# A helical minibinder against a Terrabacteria alpha/beta hydrolase

The binder covered a patch of this Terrabacteria group alpha/beta hydrolase where strands, short helices and loops come together. Nonpolar side chains filled the middle of the patch, with polar and charged ones around the rim.

Target sequence: MKKVLSTLTALLALGAPALAENTSTTTPTVLLVHGAFADASSWSRVIEELHKAGIEAQAVANPLRGLQSDGDYVASLAQQIPGPVLLVGHSYGGPVITVAGSEADNVKGLVYVASFGLDRGQSIQDTLAGFKEPPLNSALQPLSYPNGAATATEFLIQKDRFHEVFSADLPHNVTDVLRVSQRPVAASAFGEKLQVEPAWKKLPSWFLVATADQAINPDAQRAAAQRIHATTIEVEASHAVAVSRPAEVTGLILQALKSLQP

Starting binder, 75 residues: DDDDDKAENEAIYALLFKLYMKKAKLEEELRDVEKSGDDDEDSKEAKKKLKLMIKIAEAMIKAAKKILRRRRRRR

Modelled complex:
Amino acid sequence: MKKVLSTLTALLALGAPALAENTSTTTPTVLLVHGAFADASSWSRVIEELHKAGIEAQAVANPLRGLQSDGDYVASLAQQIPGPVLLVGHSYGGPVITVAGSEADNVKGLVYVASFGLDRGQSIQDTLAGFKEPPLNSALQPLSYPNGAATATEFLIQKDRFHEVFSADLPHNVTDVLRVSQRPVAASAFGEKLQVEPAWKKLPSWFLVATADQAINPDAQRAAAQRIHATTIEVEASHAVAVSRPAEVTGLILQALKSLQP
Amino acid sequence: DDDDDKAENEAIYALLFKLYMKKAKLEEELRDVEKSGDDDEDSKEAKKKLKLMIKIAEAMIKAAKKILRRRRRRR
Repeated sequence: MKKVLSTLTALLALGAPALAENTSTTTPTVLLVHGAFADASSWSRVIEELHKAGIEAQAVANPLRGLQSDGDYVASLAQQIPGPVLLVGHSYGGPVITVAGSEADNVKGLVYVASFGLDRGQSIQDTLAGFKEPPLNSALQPLSYPNGAATATEFLIQKDRFHEVFSADLPHNVTDVLRVSQRPVAASAFGEKLQVEPAWKKLPSWFLVATADQAINPDAQRAAAQRIHATTIEVEASHAVAVSRPAEVTGLILQALKSLQP
Repeated sequence: DDDDDKAENEAIYALLFKLYMKKAKLEEELRDVEKSGDDDEDSKEAKKKLKLMIKIAEAMIKAAKKILRRRRRRR
């Protein structure tokens, strides 16, 4: 009886200092979520700058199959990161982090880059209604993919329109790599309604408006930033702003991280 | 000429995108009706109408794709 009690007392004493250190302020891990027509490497220049600043960063392989399912996947990844998380979403990735941030309790903030701000019951398509249609809308090629026993439709940007509509402020040699690396997005995702109370209602949000964007009308971006009450910057850039203006994207992320410090 | 052909192709791709967006919206509405679980006559009529509108959108998509294939073969 006495020997067992002494052993338990020693274990409890050894655990207390470690718990105190583990509860000290930890800079959030940055989880980067690419949009349609991109992949995880679209964040490469931003990741380099975040690493130079001593920030842990991770780029997600976003499935691009639907808001809820992609959001569930990103939430699962965020929940497996020890400590707080800052979610960063580009374009289609914004609705995805809106879902993920509503499901993962360790998400502490949201950064939207050339993106959308959805409320419950809205689709991407709904929030674009009433704005001038961008050149992207005539540049998409439909493709079929197997989806269980049936087929579904996904989109890629046509090769001869990619520079114009996605990456106009980048050299063609950079654009050519982005073009062949693009991931397709399910056509049904544009009409999918947000089913959750959006994370931006309970979390602080930041928004970068790309003012030369040919994929999402900049006025629709401004409306989205206002709707979600985001701290907003505007940058003269194409839709590929994470590649063409990595310093401005990184700067906004660092501002968010600083604001999240206790 | 070449400029007219480019503009016509872009218009057909823009139409195709709008048709896919209409189809996606109808599919979401159908899912909403199916998720409710209601089995009354109004729900059955709504499902039937939505399924018909989806089939019409699919037929228009097929027609637009056929036009694009014919235009590419002429070139």

Helix 1 of the binder made nearly all the contacts. Its F17, Y20 and M21 gathered around target F155, while its E10, K18 and D32 formed salt bridges with target R161, E133 and K193, respectively.

All structures and binding changes here were computed, not measured, and each outcome reflects how a structure prediction model rated that variant's interface. Each mutant carried one substitution in the running best and was compared with it.

## E28F

Binder E28, on helix 1, lay against target K193 and hydrogen-bonded to its backbone. Replacing it with phenylalanine left predicted affinity about the same, and the starting design remained the running best.

The ring touched target E192, K193 and Q195, but the hydrogen bond was gone, as was the salt bridge from binder D32 to K193. The added packing may simply have offset the lost polar interactions.

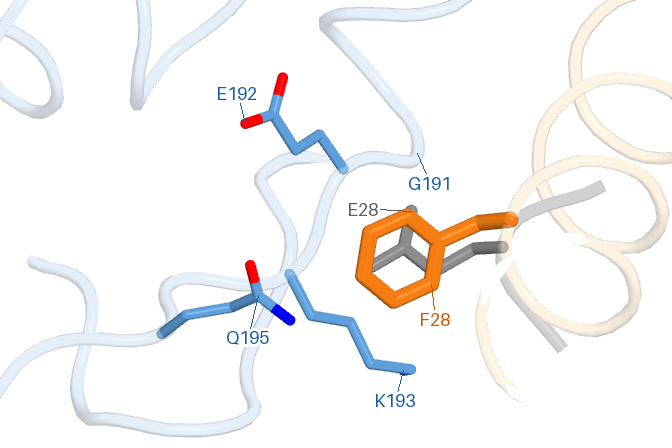
E28F beside target G191, E192, K193 and Q195, with the old side chain in gray, the new one in orange and target residues in blue. Only one of the repeated predictions is pictured each time, with dashes for its possible hydrogen bonds; some don't hold up in repeat predictions, and the text doesn't count them.

## Y20L

Binder Y20 rested on the target's strand residues P142, T153 and F155. The calculation disfavored leucine here, so tyrosine was kept.

L20 touched the same residues. Elsewhere, binder Y13 gained a hydrogen bond to target Q141, and binder M21 reached target A187. These contacts do not explain the decrease, and they show that added contacts need not mean a better prediction.

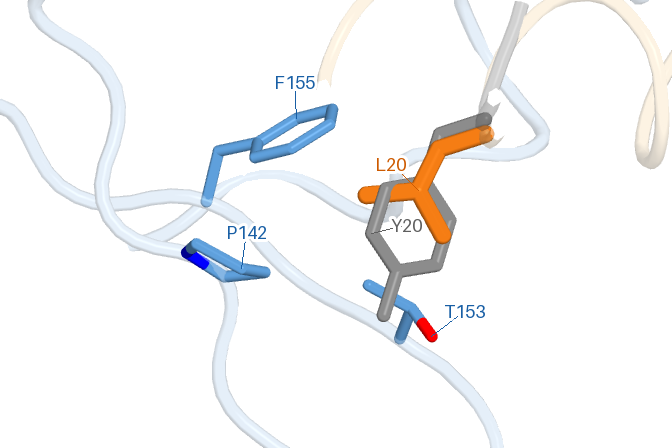
Y20L with target P142, T153 and F155.

## A24V

Binder A24, one helical turn beyond Y20, only grazed target S188 and G191. With valine in its place, predicted affinity increased, and this mutant became the running best.

V24 sat against target A187, S188 and G191. Small side chains and a glycine leave the surface of this target helix open, and valine's two extra methyl groups probably filled space that alanine had left empty.

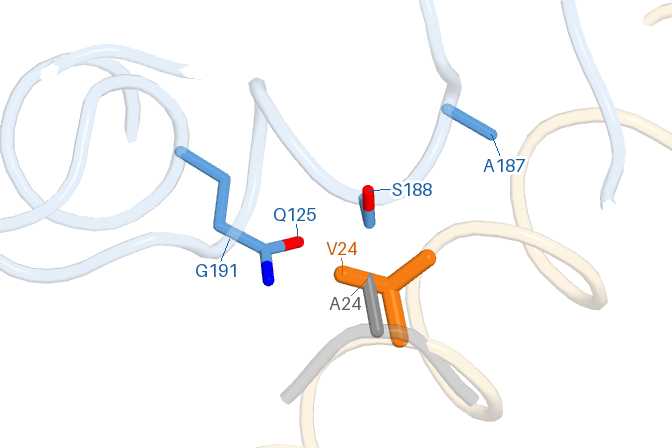
A24V with target Q125, A187, S188 and G191.

## Y13V

The ring of binder Y13 lay against target S138 and Q158. Predicted affinity decreased when it was changed to valine, and the substitution was dropped.

V13 still met S138 and picked up target A139, but no longer reached Q158. The shorter side chain likely could not span this polar edge of the site as tyrosine did.

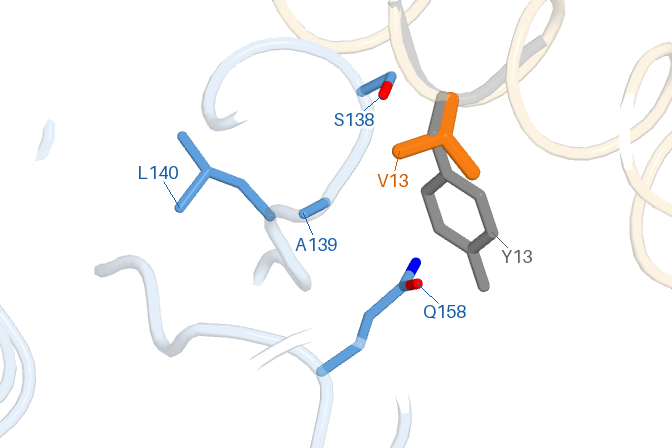
Y13V with target S138, A139, L140 and Q158.

## Y20F

This substitution removed only the hydroxyl from binder Y20, which contacted target P142, T153 and F155. The calculation rated the mutant about level with the running best, which stayed as it was.

F20 kept the same partners, suggesting that the hydroxyl contributed little at this largely nonpolar spot.

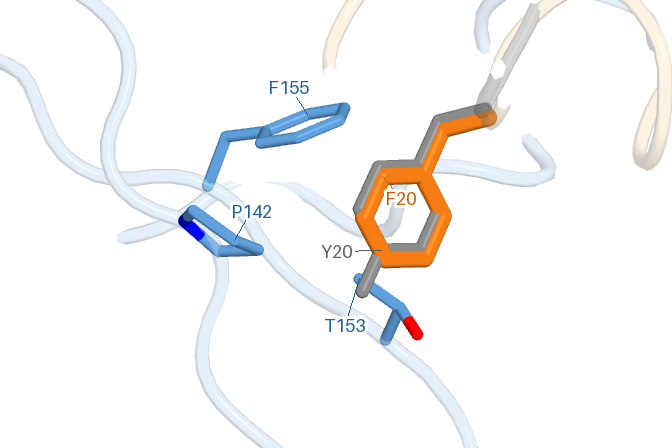
Y20F with target P142, T153 and F155.

## E28F with V24

Phenylalanine was placed at binder position 28 again, now with V24 one turn away. In this background, E28 touched target K193 without the backbone hydrogen bond. The substitution was favored by the calculation, and the design carrying both V24 and F28 became the running best.

This time the ring lay on target S188, G191 and E192, extending the area covered by V24. Binder M21 also reached target A187, while the salt bridge from binder D32 to K193 was again lost. The two E28F mutants differed only at position 24, so the benefit appeared to depend on valine. It may have helped seat the ring against the target helix, and E28 also had less to give up.

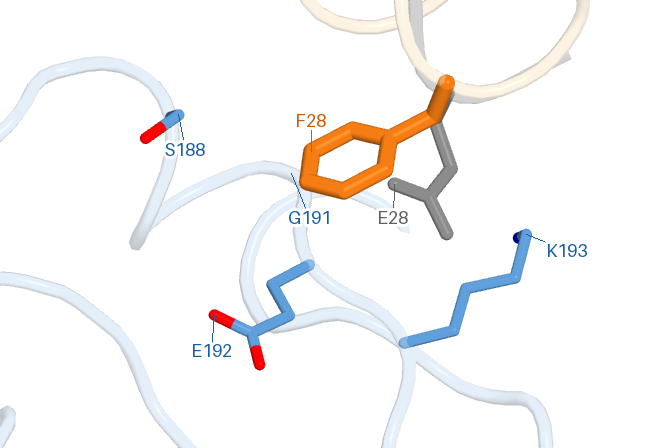
E28F with target S188, G191, E192 and K193.

## E10K

Binder E10 leaned on target R161 and formed a salt bridge with it, but was also near the like-charged target E164. Reversing the charge with lysine made no appreciable difference to predicted affinity, so E10 stayed.

K10 touched target S138 and R161, placing its positive charge near the arginine. With both charges present on this part of the target, either residue probably met a mix of attraction and repulsion.

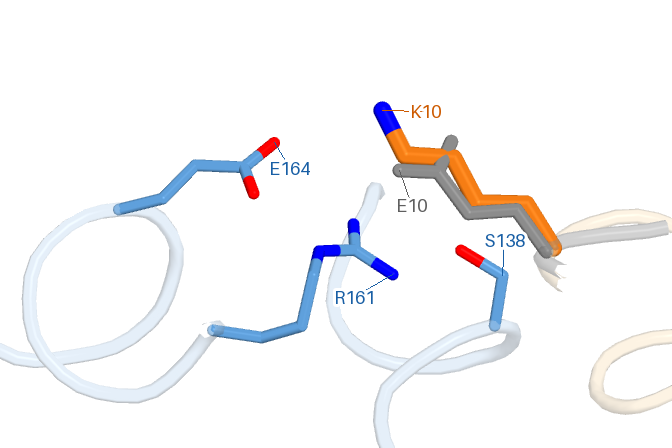
E10K with target S138, R161 and E164.

## K18R

Binder K18 formed a salt bridge with E133, on a target loop. Arginine was neither favored nor disfavored by the calculation and was not carried forward.

R18 made the same salt bridge. Both side chains are long and positively charged, and either seemed able to serve this partner.

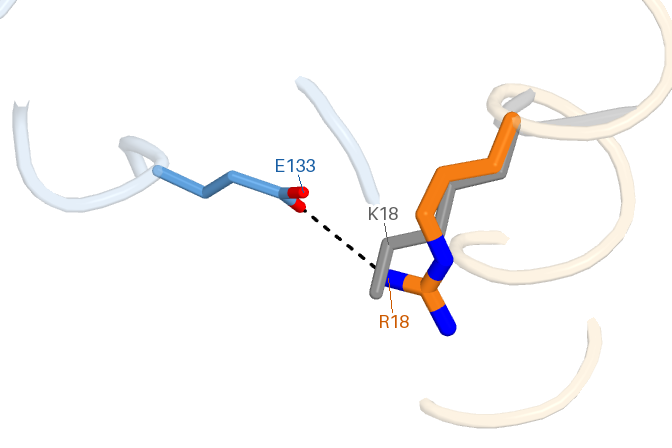
K18R with target E133.

## D5E

Binder D5, near the start of helix 1, had no consistent contact with the target. Lengthening it to glutamate left predicted affinity essentially unchanged, and aspartate was retained.

E5 was likewise out of contact and carried the same charge, so the target probably encountered nothing new.

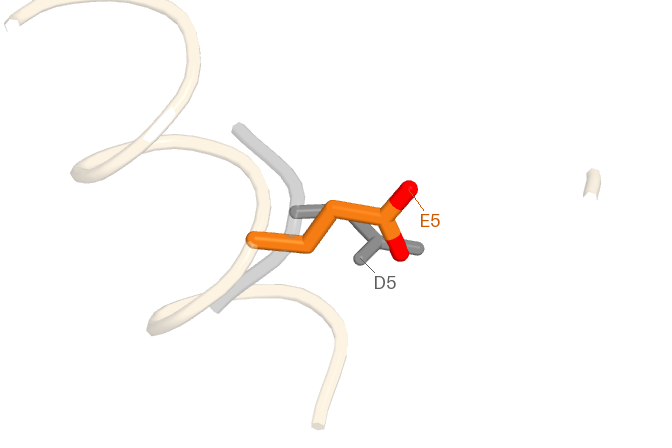
D5E, with no target residue near enough to be drawn.

## E29D

Although next to F28 in sequence, binder E29 made no lasting contact with the target. The aspartate mutant came out about equal in the calculation, leaving the running best in place.

D29 found no partner either. Consecutive residues in a helix point roughly 100 degrees apart, which can put one in the interface and the next outside it.

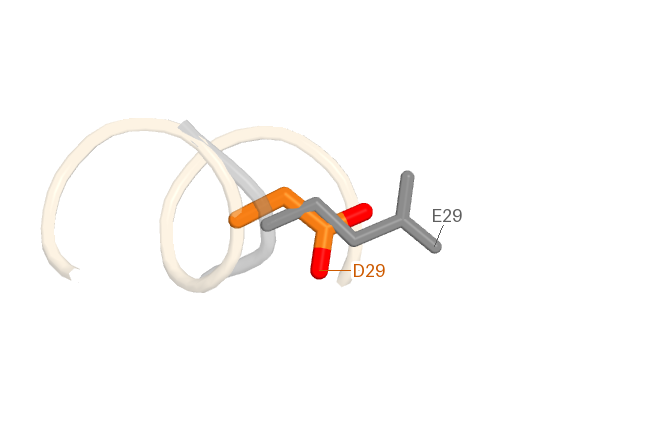
E29D, with no target residue within drawing range.

## A64V

Binder A64 sat on helix 2, with no regular target contact. Predicted affinity held steady with valine there, and the substitution was not adopted.

V64 also stayed clear of the target. The same alanine-to-valine exchange had helped at position 24, presumably because a target surface was within reach there.

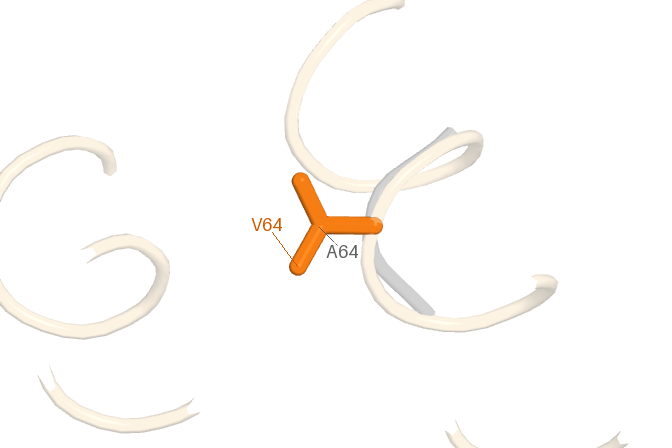
A64V, with no target residue close enough to show.

## E10M

Methionine removed the charge of binder E10, which paired with target R161 and lay near target E164. The calculation showed no clear preference, and glutamate again remained.

M10 kept contact with R161, with neither the salt bridge nor the like-charge encounter. Negative, positive and neutral residues had now fared alike, suggesting that the salt bridge gave little net benefit.

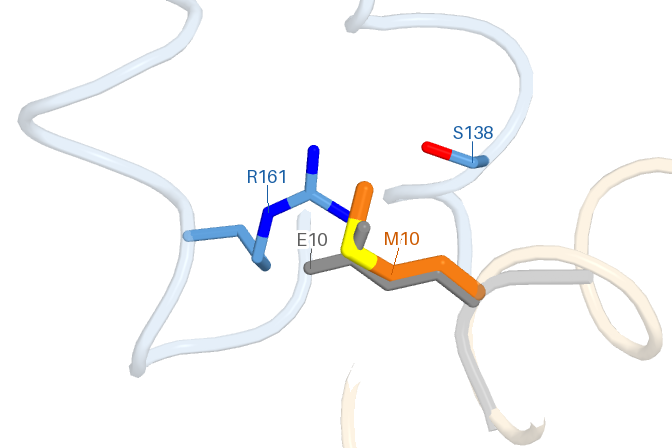
E10M with target S138 and R161.

## V24P

Binder V24, nestled against target A187, S188 and G191, was changed to proline. Predicted affinity decreased sharply, and valine was kept.

P24 touched only S188. Binder F28 came away from S188 and G191, and binder F17 lost a contact that it made with target F190 in the running best. Proline lacks the amide hydrogen needed for helical hydrogen bonding, so it likely distorted helix 1 and displaced residues on both sides.

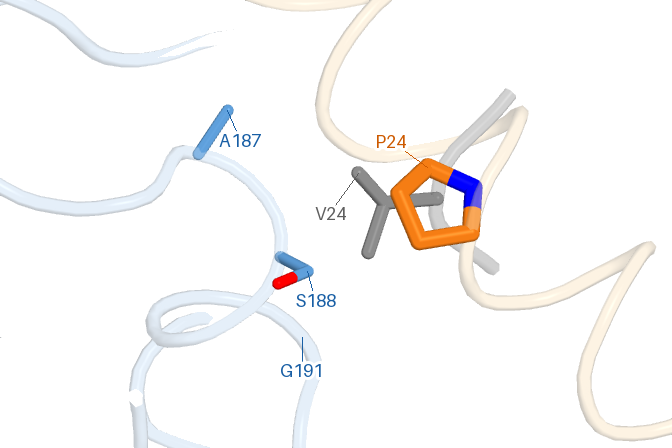
V24P with target A187, S188 and G191.

## V24S

Serine put a small polar group in place of binder V24 and its nonpolar contacts with target A187, S188 and G191. This mutant was disfavored by the calculation and set aside.

S24 touched S188 and hydrogen-bonded to its backbone, but did not reach A187 or G191. Binder F17 again lost target F190. The hydrogen bond apparently could not make up for the missing bulk, in line with alanine's poorer showing than valine.

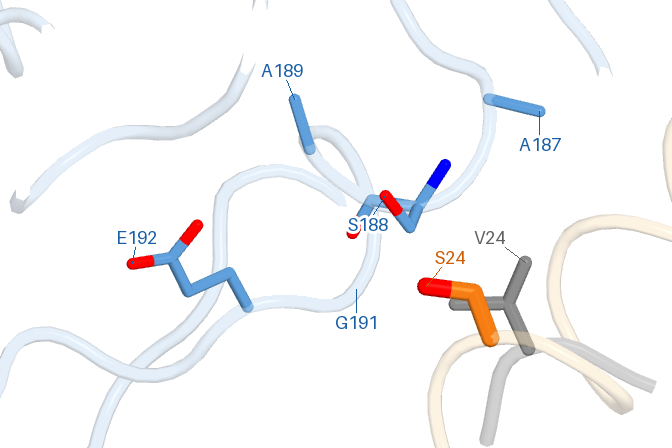
V24S with target A187, S188, A189, G191 and E192.

## F17I

Binder F17 sat at the center of the interface, among target N137, L140, F155 and F190. Isoleucine decreased predicted affinity, so phenylalanine stayed.

I17 kept L140 and F155 and added target P142, but lost N137 and F190. Binder M21 also slipped off target A187. Nonpolar character alone seemed insufficient, with the reach and flat face of the ring probably needed to cover this area.

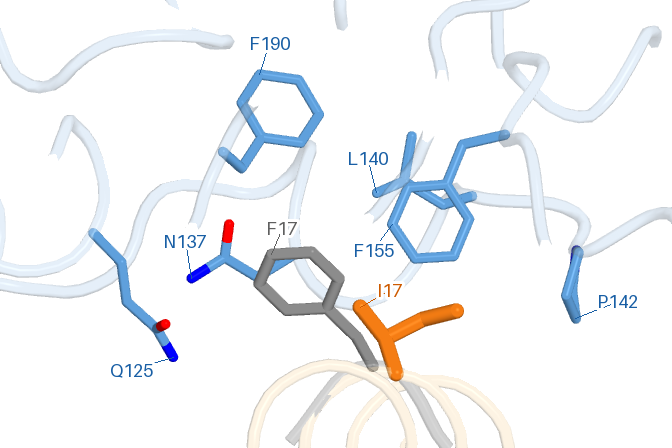
F17I with target Q125, N137, L140, P142, F155 and F190.

## Y20V

Valine replaced the ring of binder Y20 over target P142, T153 and F155. Predicted affinity was about the same as for the running best, which kept its tyrosine.

V20 touched T153 and F155 but not P142. Binder F17 lost target F190, and binder M21 lost target A187. An aromatic ring was therefore not essential here. The contacts do not explain why valine was tolerated when leucine was not, though the two were tested in different backgrounds.

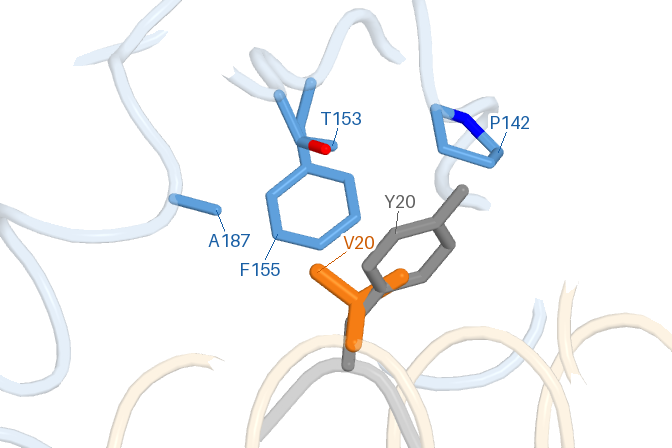
Y20V with target P142, T153, F155 and A187.

## A14D

Binder A14 was in contact with target S138. Introducing aspartate had no clear effect on predicted affinity, and alanine was retained.

D14 still touched S138, and its negative charge came near target E133. Any repulsion seemed minor, perhaps because water or the nearby binder K18 softened it.

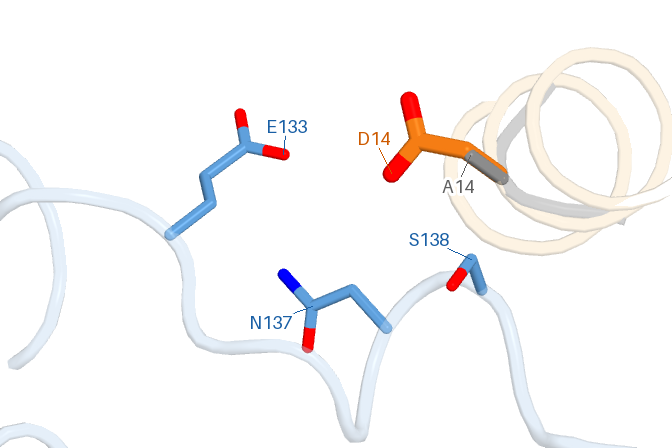
A14D with target E133, N137 and S138.

## The final design

The best design overall carried A24V and E28F. It was favored over the starting design by the calculation, and its interface was predicted with confidence.

Final binder sequence: DDDDDKAENEAIYALLFKLYMKKVKLEFELRDVEKSGDDDEDSKEAKKKLKLMIKIAEAMIKAAKKILRRRRRRR

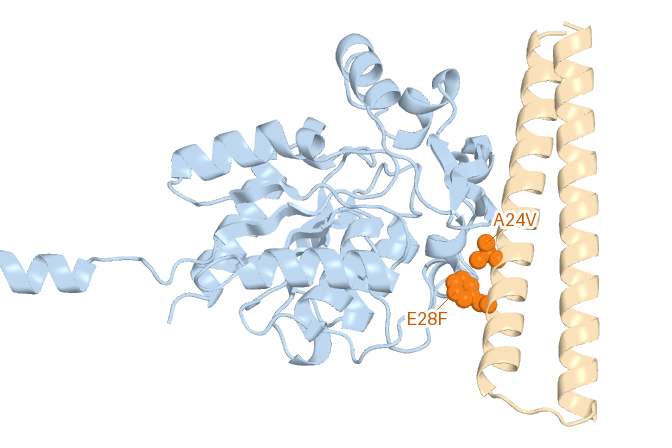
The whole final complex, with the target in pale blue, the binder in pale orange and the side chains that differ from the start as orange spheres.

## What this target wants from a binder

The predictions favored an unbroken helix laying a nonpolar face across target L140, F155 and F190 and onward over A187, S188 and G191. At binder position 17, phenylalanine was preferred to isoleucine. Position 24 suited valine, with alanine and serine less favored and proline far less. Phenylalanine at 28 helped once V24 was present. At 13, tyrosine reached target Q158 and was preferred to valine.

Position 20 accepted tyrosine, phenylalanine or valine, but leucine was disfavored in the one background tested. Binder M21 contacted target Q125, F155, A187 and F190, though it was never varied.

The rim was more forgiving in the calculation. Position 10 took negative, positive or neutral side chains, 14 tolerated aspartate, and 18 paired with target E133 as either lysine or arginine. Conservative substitutions at 5, 29 and 64, away from the target, made little difference. The predictions argued mainly against proline within the binding helix, shrinking the side chains at 13 or 17, and trading the nonpolar fit at 24 for a hydrogen bond.